Client: The target is a YolD-like family protein from Bacillus cereus.

Target sequence: MSDNFIPRGRGMQKFLAFASMPEQFDGIRQLLQEQTKIDKPILDEQQKEEIERVLWQALRAQCEGDLYYFQAGYIHHEIVTIQRIDGQNQKILTTDTFQFKHWFSFDDIVNFHIST

Starting nanobody, numbered sequentially along its chain: QVQLQESGGGLVQAGGSLRLSCAASERTSGIDAMGWFRQGPGKEREFAAAIRFLGTRTYYADSVKGRFTISRDNDKNTVYLQMNSLKPDDTAVYYCAASTGMLYGGYQSAELYDYWGQGTQVTVSS

The predicted pose of the binder on its target:
Amino acid sequence: MSDNFIPRGRGMQKFLAFASMPEQFDGIRQLLQEQTKIDKPILDEQQKEEIERVLWQALRAQCEGDLYYFQAGYIHHEIVTIQRIDGQNQKILTTDTFQFKHWFSFDDIVNFHIST
Amino acid sequence: QVQLQESGGGLVQAGGSLRLSCAASERTSGIDAMGWFRQGPGKEREFAAAIRFLGTRTYYADSVKGRFTISRDNDKNTVYLQMNSLKPDDTAVYYCAASTGMLYGGYQSAELYDYWGQGTQVTVSS
């Protein structure tokens, strides 16, 4: 699993990253990244309702969960605790394992399940 | 404490329309669902419509589907109930309700709503 848009504390990569090559090599790396990008997954209503249910459950229990979200052509994975659900703005506040806070758009969430 | 303020009730002839409004107080950033219940003469209070804010999901009782539309103002804790094609059987006191921790699947259950308005009378004449 490769991803050059690494969230803090996570590095998942499907392609090589080299810092020593000239700008021609950087252009080839960008082209390869574009070729591995996927379209944003489309969730049906049942999938969205399940994510909503589990988000609320995790918020109430204050337990860790596995968050999968789409950003810039890739699905990313973070272990987070849900701190706030802002339904008016369709956003979810989380803390990661390093205690940093991050807001995620609900529309970007692909899956969420509570860690065992 | 959340305070709910209903408006828009009144008398209308069958086939007519009314729009109800319910505003929640500014203390209410934790509201995750709002809904409307109604109680007709000699009847038990029944669910009419609800909106859950995450995902912007709406739910309707079968008796009002296609005629009533619930919506909300994105910048305020305010919901509206547009009631079209009104029938005499729609005559009731309409109560606004709000929840700050609704369990999924409970939108029709009055006991899962934490805050209630005082109600507004809707009367539909023949």

Consultant: Every structure and binding outcome here is computed rather than measured.

Client: Do Ser29→Phe and Met102→Tyr together loosen the binder's hold on the target?

Consultant: No, the predicted hold becomes firmer. The starting design has no reliable placement, whereas this candidate rests its CDR3 Tyr102 against target Trp56. Phe29, in CDR1, makes no lasting contact. The aromatic pairing may help, but neither replacement is tested alone. This candidate becomes the parent, the design to build on.

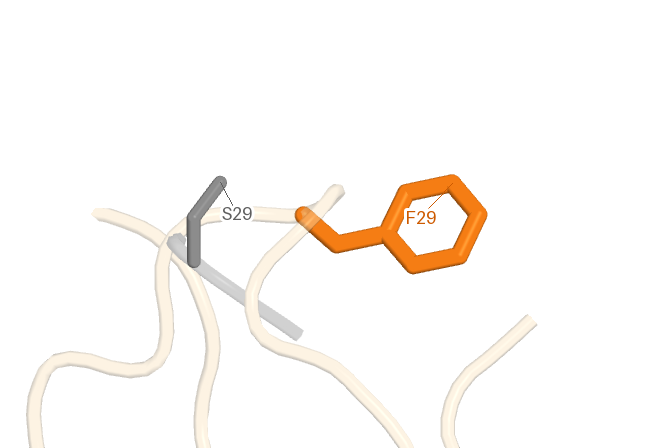
Ser29→Phe, with the old side chain in gray overlaid on the new one in orange; target residues, otherwise blue, are too distant to appear. Dashes in these pictures mark polar contacts in a single prediction; the description keeps to bonds found in a majority of the models.

Client: Does Leu54→His give the target a stronger partner than the parent?

Consultant: No, a far weaker one is predicted. In CDR2, Leu54 nestles among target Ile85, Ile92 and Phe106, also touching Glu52, Gly87 and Gln90. Polar histidine probably suits this greasy pocket poorly, and no convincing complex emerges.

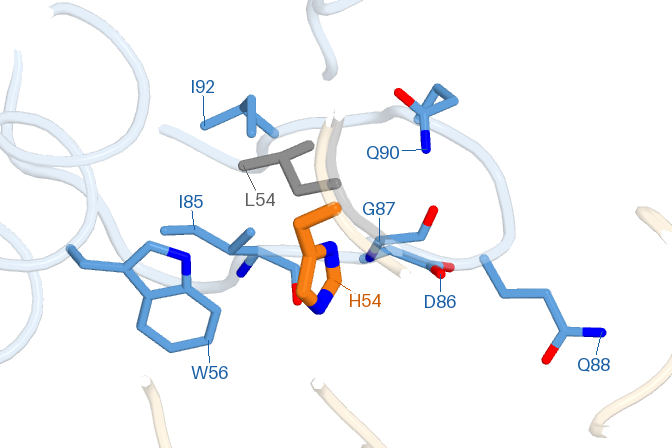
Leu54→His overlaid on the parent's pose, near target Trp56, Ile85, Gln90 and Ile92.

Client: Describe the change in predicted affinity from Leu54→Thr with Arg57→Asn.

Consultant: Predicted affinity falls sharply, and the placement becomes uncertain. The parent's CDR2 Arg57 forms salt bridges with target Glu45 and Glu52. Asparagine lacks that charge, while threonine offers the pocket less hydrocarbon than leucine. Either could contribute.

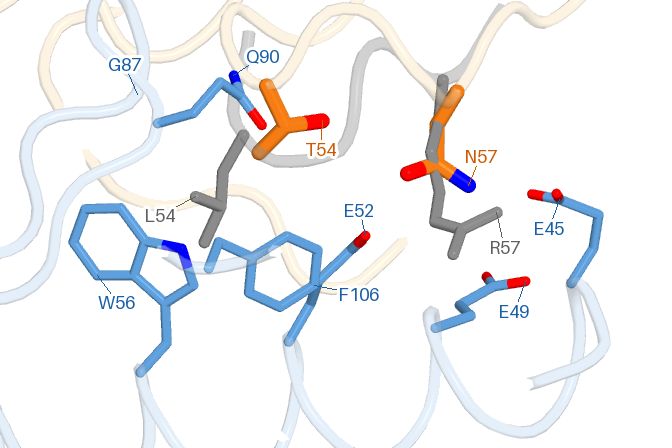
Leu54→Thr and Arg57→Asn overlaid on the parent's pose, near target Glu45, Glu49, Glu52 and Phe106.

Client: Does Arg27→Ser improve binding, or is it a liability?

Consultant: It's a predicted liability. Arg27, in CDR1, pairs with target Asp86. Short, neutral serine cannot supply that salt bridge, which may explain why this candidate has no dependable pose.

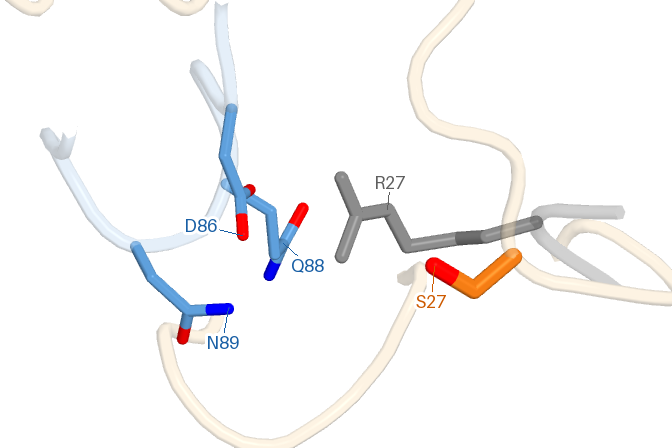
Arg27→Ser beside target Asp86, Gln88 and Asn89.

Client: Is Arg27→Leu deleterious to binding?

Consultant: Yes, it is modelled as deleterious, again without a settled pose. Leucine is bulkier than serine but equally unable to pair with target Asp86, suggesting that this parent benefits from arginine's charge.

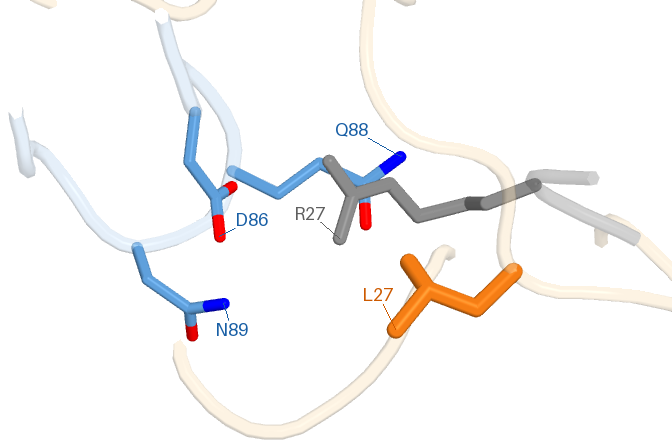
Arg27→Leu beside target Asp86, Gln88 and Asn89.

Client: Would Gly55→Pro with Tyr102→Phe disrupt binding?

Consultant: Yes, severe disruption is expected, with no clear docking. The parent's CDR2 Gly55 hydrogen-bonds through its backbone to target Gln90, and proline may distort that turn. Phenylalanine keeps a ring for target Trp56 but drops the hydroxyl. Their effects cannot be separated here.

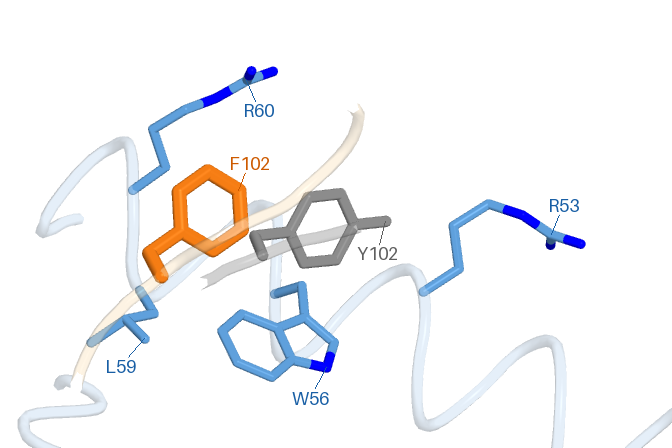
Tyr102→Phe beside target Arg53, Trp56, Leu59 and Arg60.

Client: Do Arg52→His and Leu54→Ser reduce the binder's hold?

Consultant: Yes, the computed hold is greatly reduced, and the pose is unresolved. Binder Arg52, in CDR2, forms a salt bridge with target Glu52 that mostly neutral histidine is unlikely to sustain. Serine probably also leaves the hydrophobic pocket underfilled.

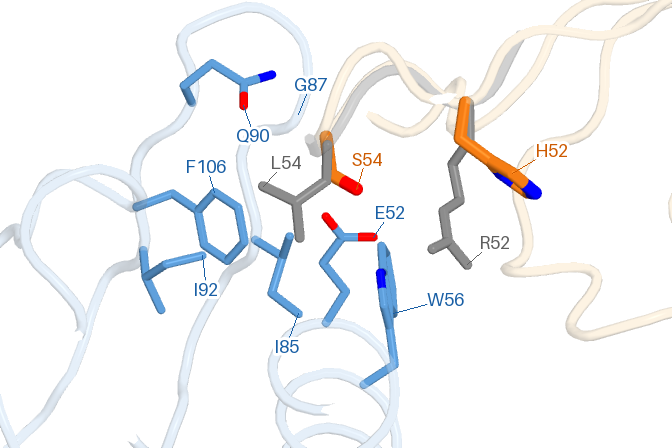
Arg52→His and Leu54→Ser overlaid on the parent's pose, near target Glu52, Ile85, Ile92 and Phe106.

Client: Does Arg27→Gln with Leu54→His make a stronger partner?

Consultant: No, a much weaker one in the predictions, with no trustworthy placement. Glutamine removes the charge facing target Asp86, though histidine at the pocket already causes a large setback alone.

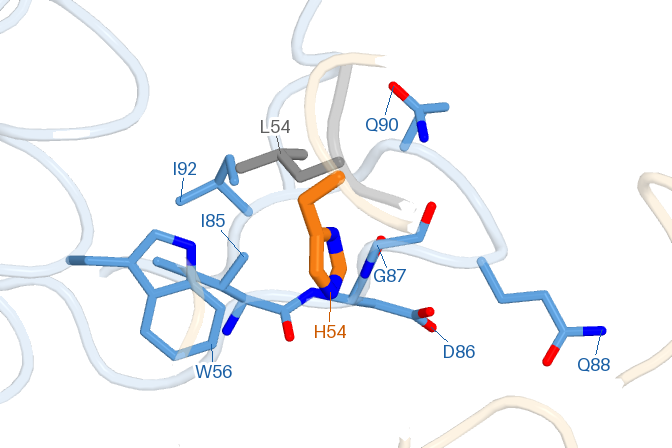
Leu54→His overlaid on the parent's pose, near target Ile85, Asp86, Gln90 and Ile92.

Client: How does predicted affinity change with Thr56→Ala?

Consultant: Predicted affinity falls, and the docking becomes doubtful. Thr56, in CDR2, only grazes target Gln90, so its contacts don't readily explain the loss.

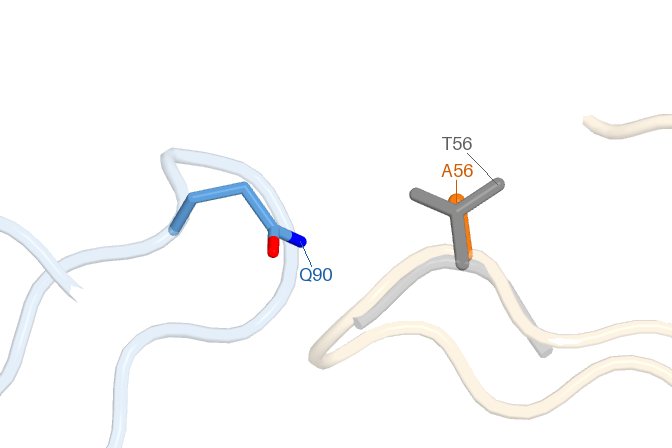
Thr56→Ala beside target Gln90.

Client: Is Leu54→Ala with Tyr102→Phe an improvement or a liability?

Consultant: It's a major predicted liability, leaving no credible complex. Alanine is probably too short to reach target Ile85, Ile92 and Phe106 as leucine does. Any cost of losing the tyrosine hydroxyl near target Trp56 cannot be told apart.

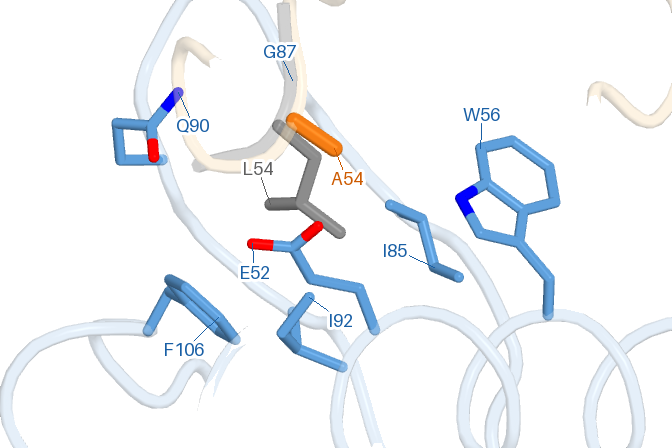
Leu54→Ala overlaid on the parent's pose, near target Glu52, Ile85, Ile92 and Phe106.

Client: Is Gly55→Ser deleterious to binding?

Consultant: No, it is predicted to be highly advantageous. Where glycine offers a backbone hydrogen bond to target Gln90, serine bonds to target Glu52 and lies against Phe106. A small hydroxyl side chain seems to suit this partly polar pocket rim.

Elsewhere, binder Gly30 and Asp32 gain hydrogen bonds to target Gln88 and Gly87, respectively, while binder Arg57 loses its bridges to target Glu45 and Glu52. Ser55 joins the parent.

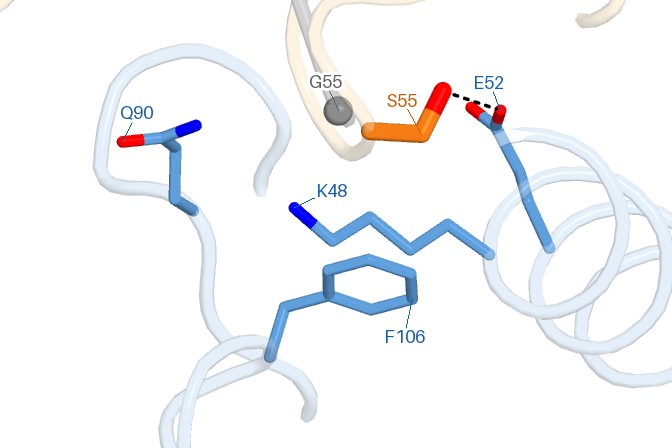
Gly55→Ser beside target Lys48, Glu52, Gln90 and Phe106.

Client: Would Arg57→Gly disrupt binding?

Consultant: No, it enhances modelled binding. In this parent Arg57 pairs with target Glu49, whereas glycine merely brushes Glu45. Meanwhile, binder Ser55 settles against target Lys48, and binder Tyr59 against target Glu49. Removing the long side chain may let its neighbors fit more closely, outweighing the lost salt bridge. Gly57 is carried forward.

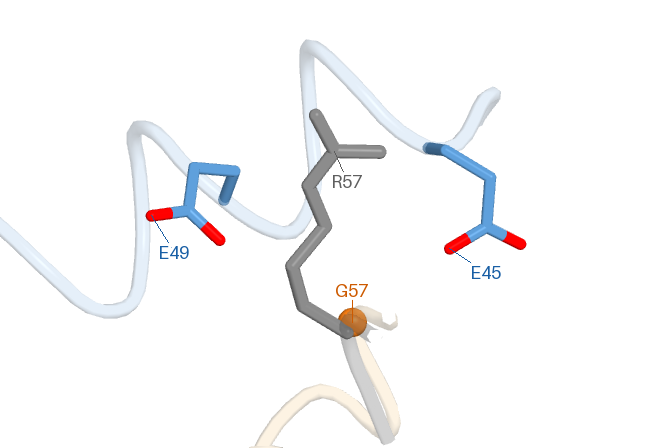
Arg57→Gly beside target Glu45 and Glu49.

Client: Does Phe53→Leu reduce the binder's hold?

Consultant: Yes, the predicted hold is reduced. Phe53, in CDR2, lies across target Gly87 and Gln88. Leucine keeps the Gly87 contact and the backbone hydrogen bond to target Gln90 but loses Gln88, so a broad, flat ring seems to cover this loop better. Binder Asp32 also loses its bond to Gly87 and ends up near the like charge of target Glu52. The parent keeps Phe53.

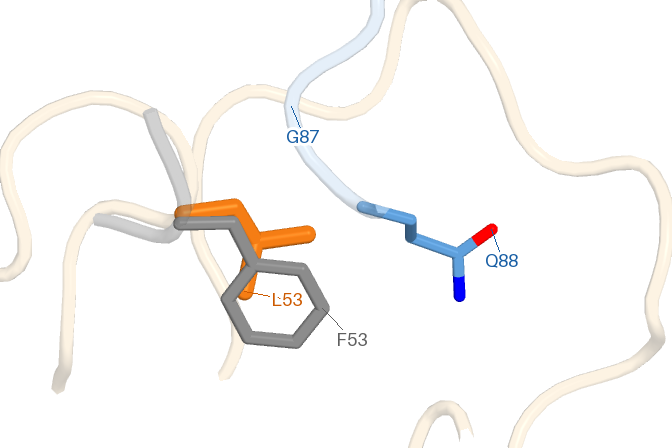
Phe53→Leu beside target Gly87 and Gln88.

Client: Does Asp32→Ala give the target a stronger partner?

Consultant: Yes, a stronger partner is predicted. Both side chains at this CDR1 position touch target Trp56, though alanine gives up the hydrogen bond to the backbone of target Gly87. Binder Arg52 gains salt bridges with target Glu45 and Glu52. Removing a negative charge near this acidic surface plausibly eases repulsion and frees the arginine to engage it. Ala32 joins the parent.

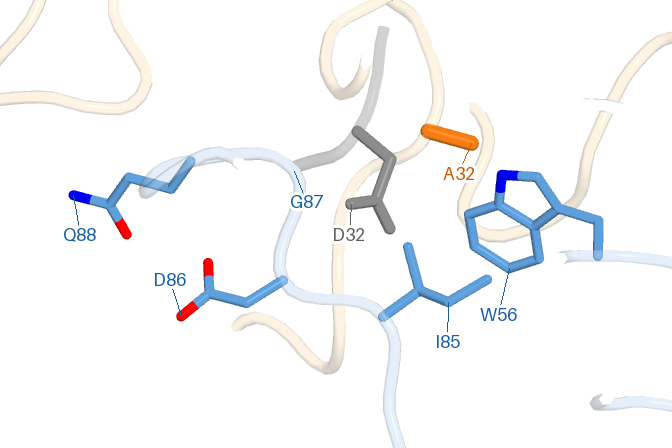
Asp32→Ala beside target Trp56, Ile85, Asp86 and Gly87.

Client: Describe the change in predicted affinity from Glu111→Ser.

Consultant: Predicted affinity holds roughly steady. Neither side chain at this CDR3 position keeps in touch with the target. Binder Tyr104 trades a hydrogen bond to target Arg60 for one to the backbone of Gln57, apparently an even exchange. The parent is unchanged.

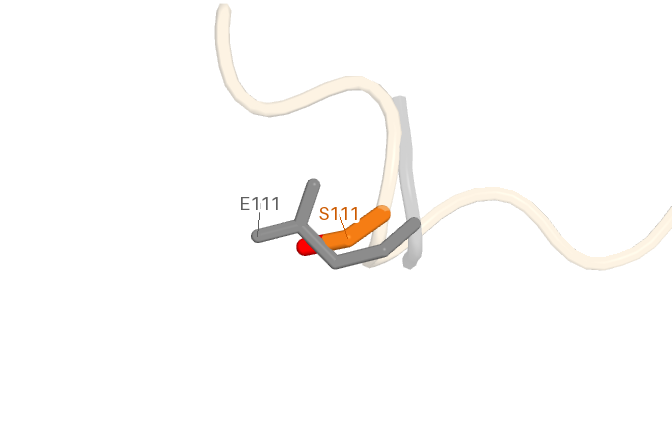
Glu111→Ser, with no target residue near enough to appear.

Client: Which design is best overall?

Consultant: The one combining Ser29→Phe, Asp32→Ala, Gly55→Ser, Arg57→Gly and Met102→Tyr. It is predicted to bind far better than the starting design, and its interface is modelled with confidence.

Final sequence: QVQLQESGGGLVQAGGSLRLSCAASERTFGIAAMGWFRQGPGKEREFAAAIRFLSTGTYYADSVKGRFTISRDNDKNTVYLQMNSLKPDDTAVYYCAASTGYLYGGYQSAELYDYWGQGTQVTVSS

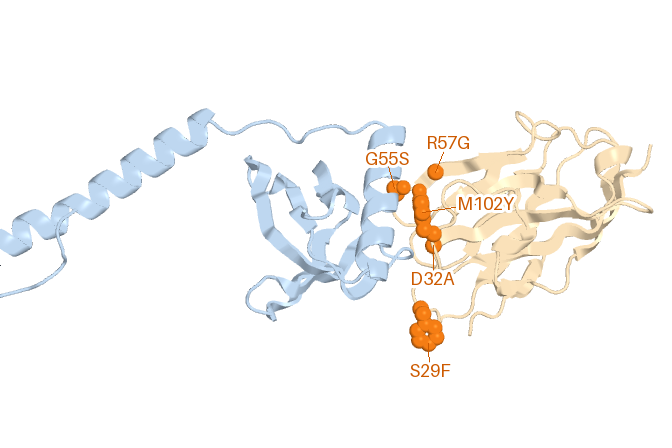
The final complex, with the target pale blue, the binder pale orange and the side chains that differ from the start as orange spheres.

Client: What does this target want from a binder?

Consultant: The predictions favor an interface centered on CDR2. Hydrophobic Leu54 fills the pocket of target Ile85, Ile92 and Phe106, and aromatic Phe53 covers target Gly87 and Gln88. The small, polar Ser55 and Thr56 hydrogen-bond to target Glu52 and Gln90, respectively, while positive Arg52 meets target Glu45, Glu49 and Glu52.

Around this core, binder Tyr102 and the small, neutral Ala32 rest on target Trp56, and binder Tyr59 and Tyr104 bond to target Glu49 and Arg60. Framework Arg72 and Asn77 engage target Gln88. Binder Arg27 is favored in an earlier parent, although its salt bridge is not among the final contacts.

The predictions argue against polar or undersized side chains at binder position 54, leucine at 53, alanine at 56 and probably proline at 55. With Ser55 in place, they also favor dropping the long arginine at 57 and the negative charge at 32.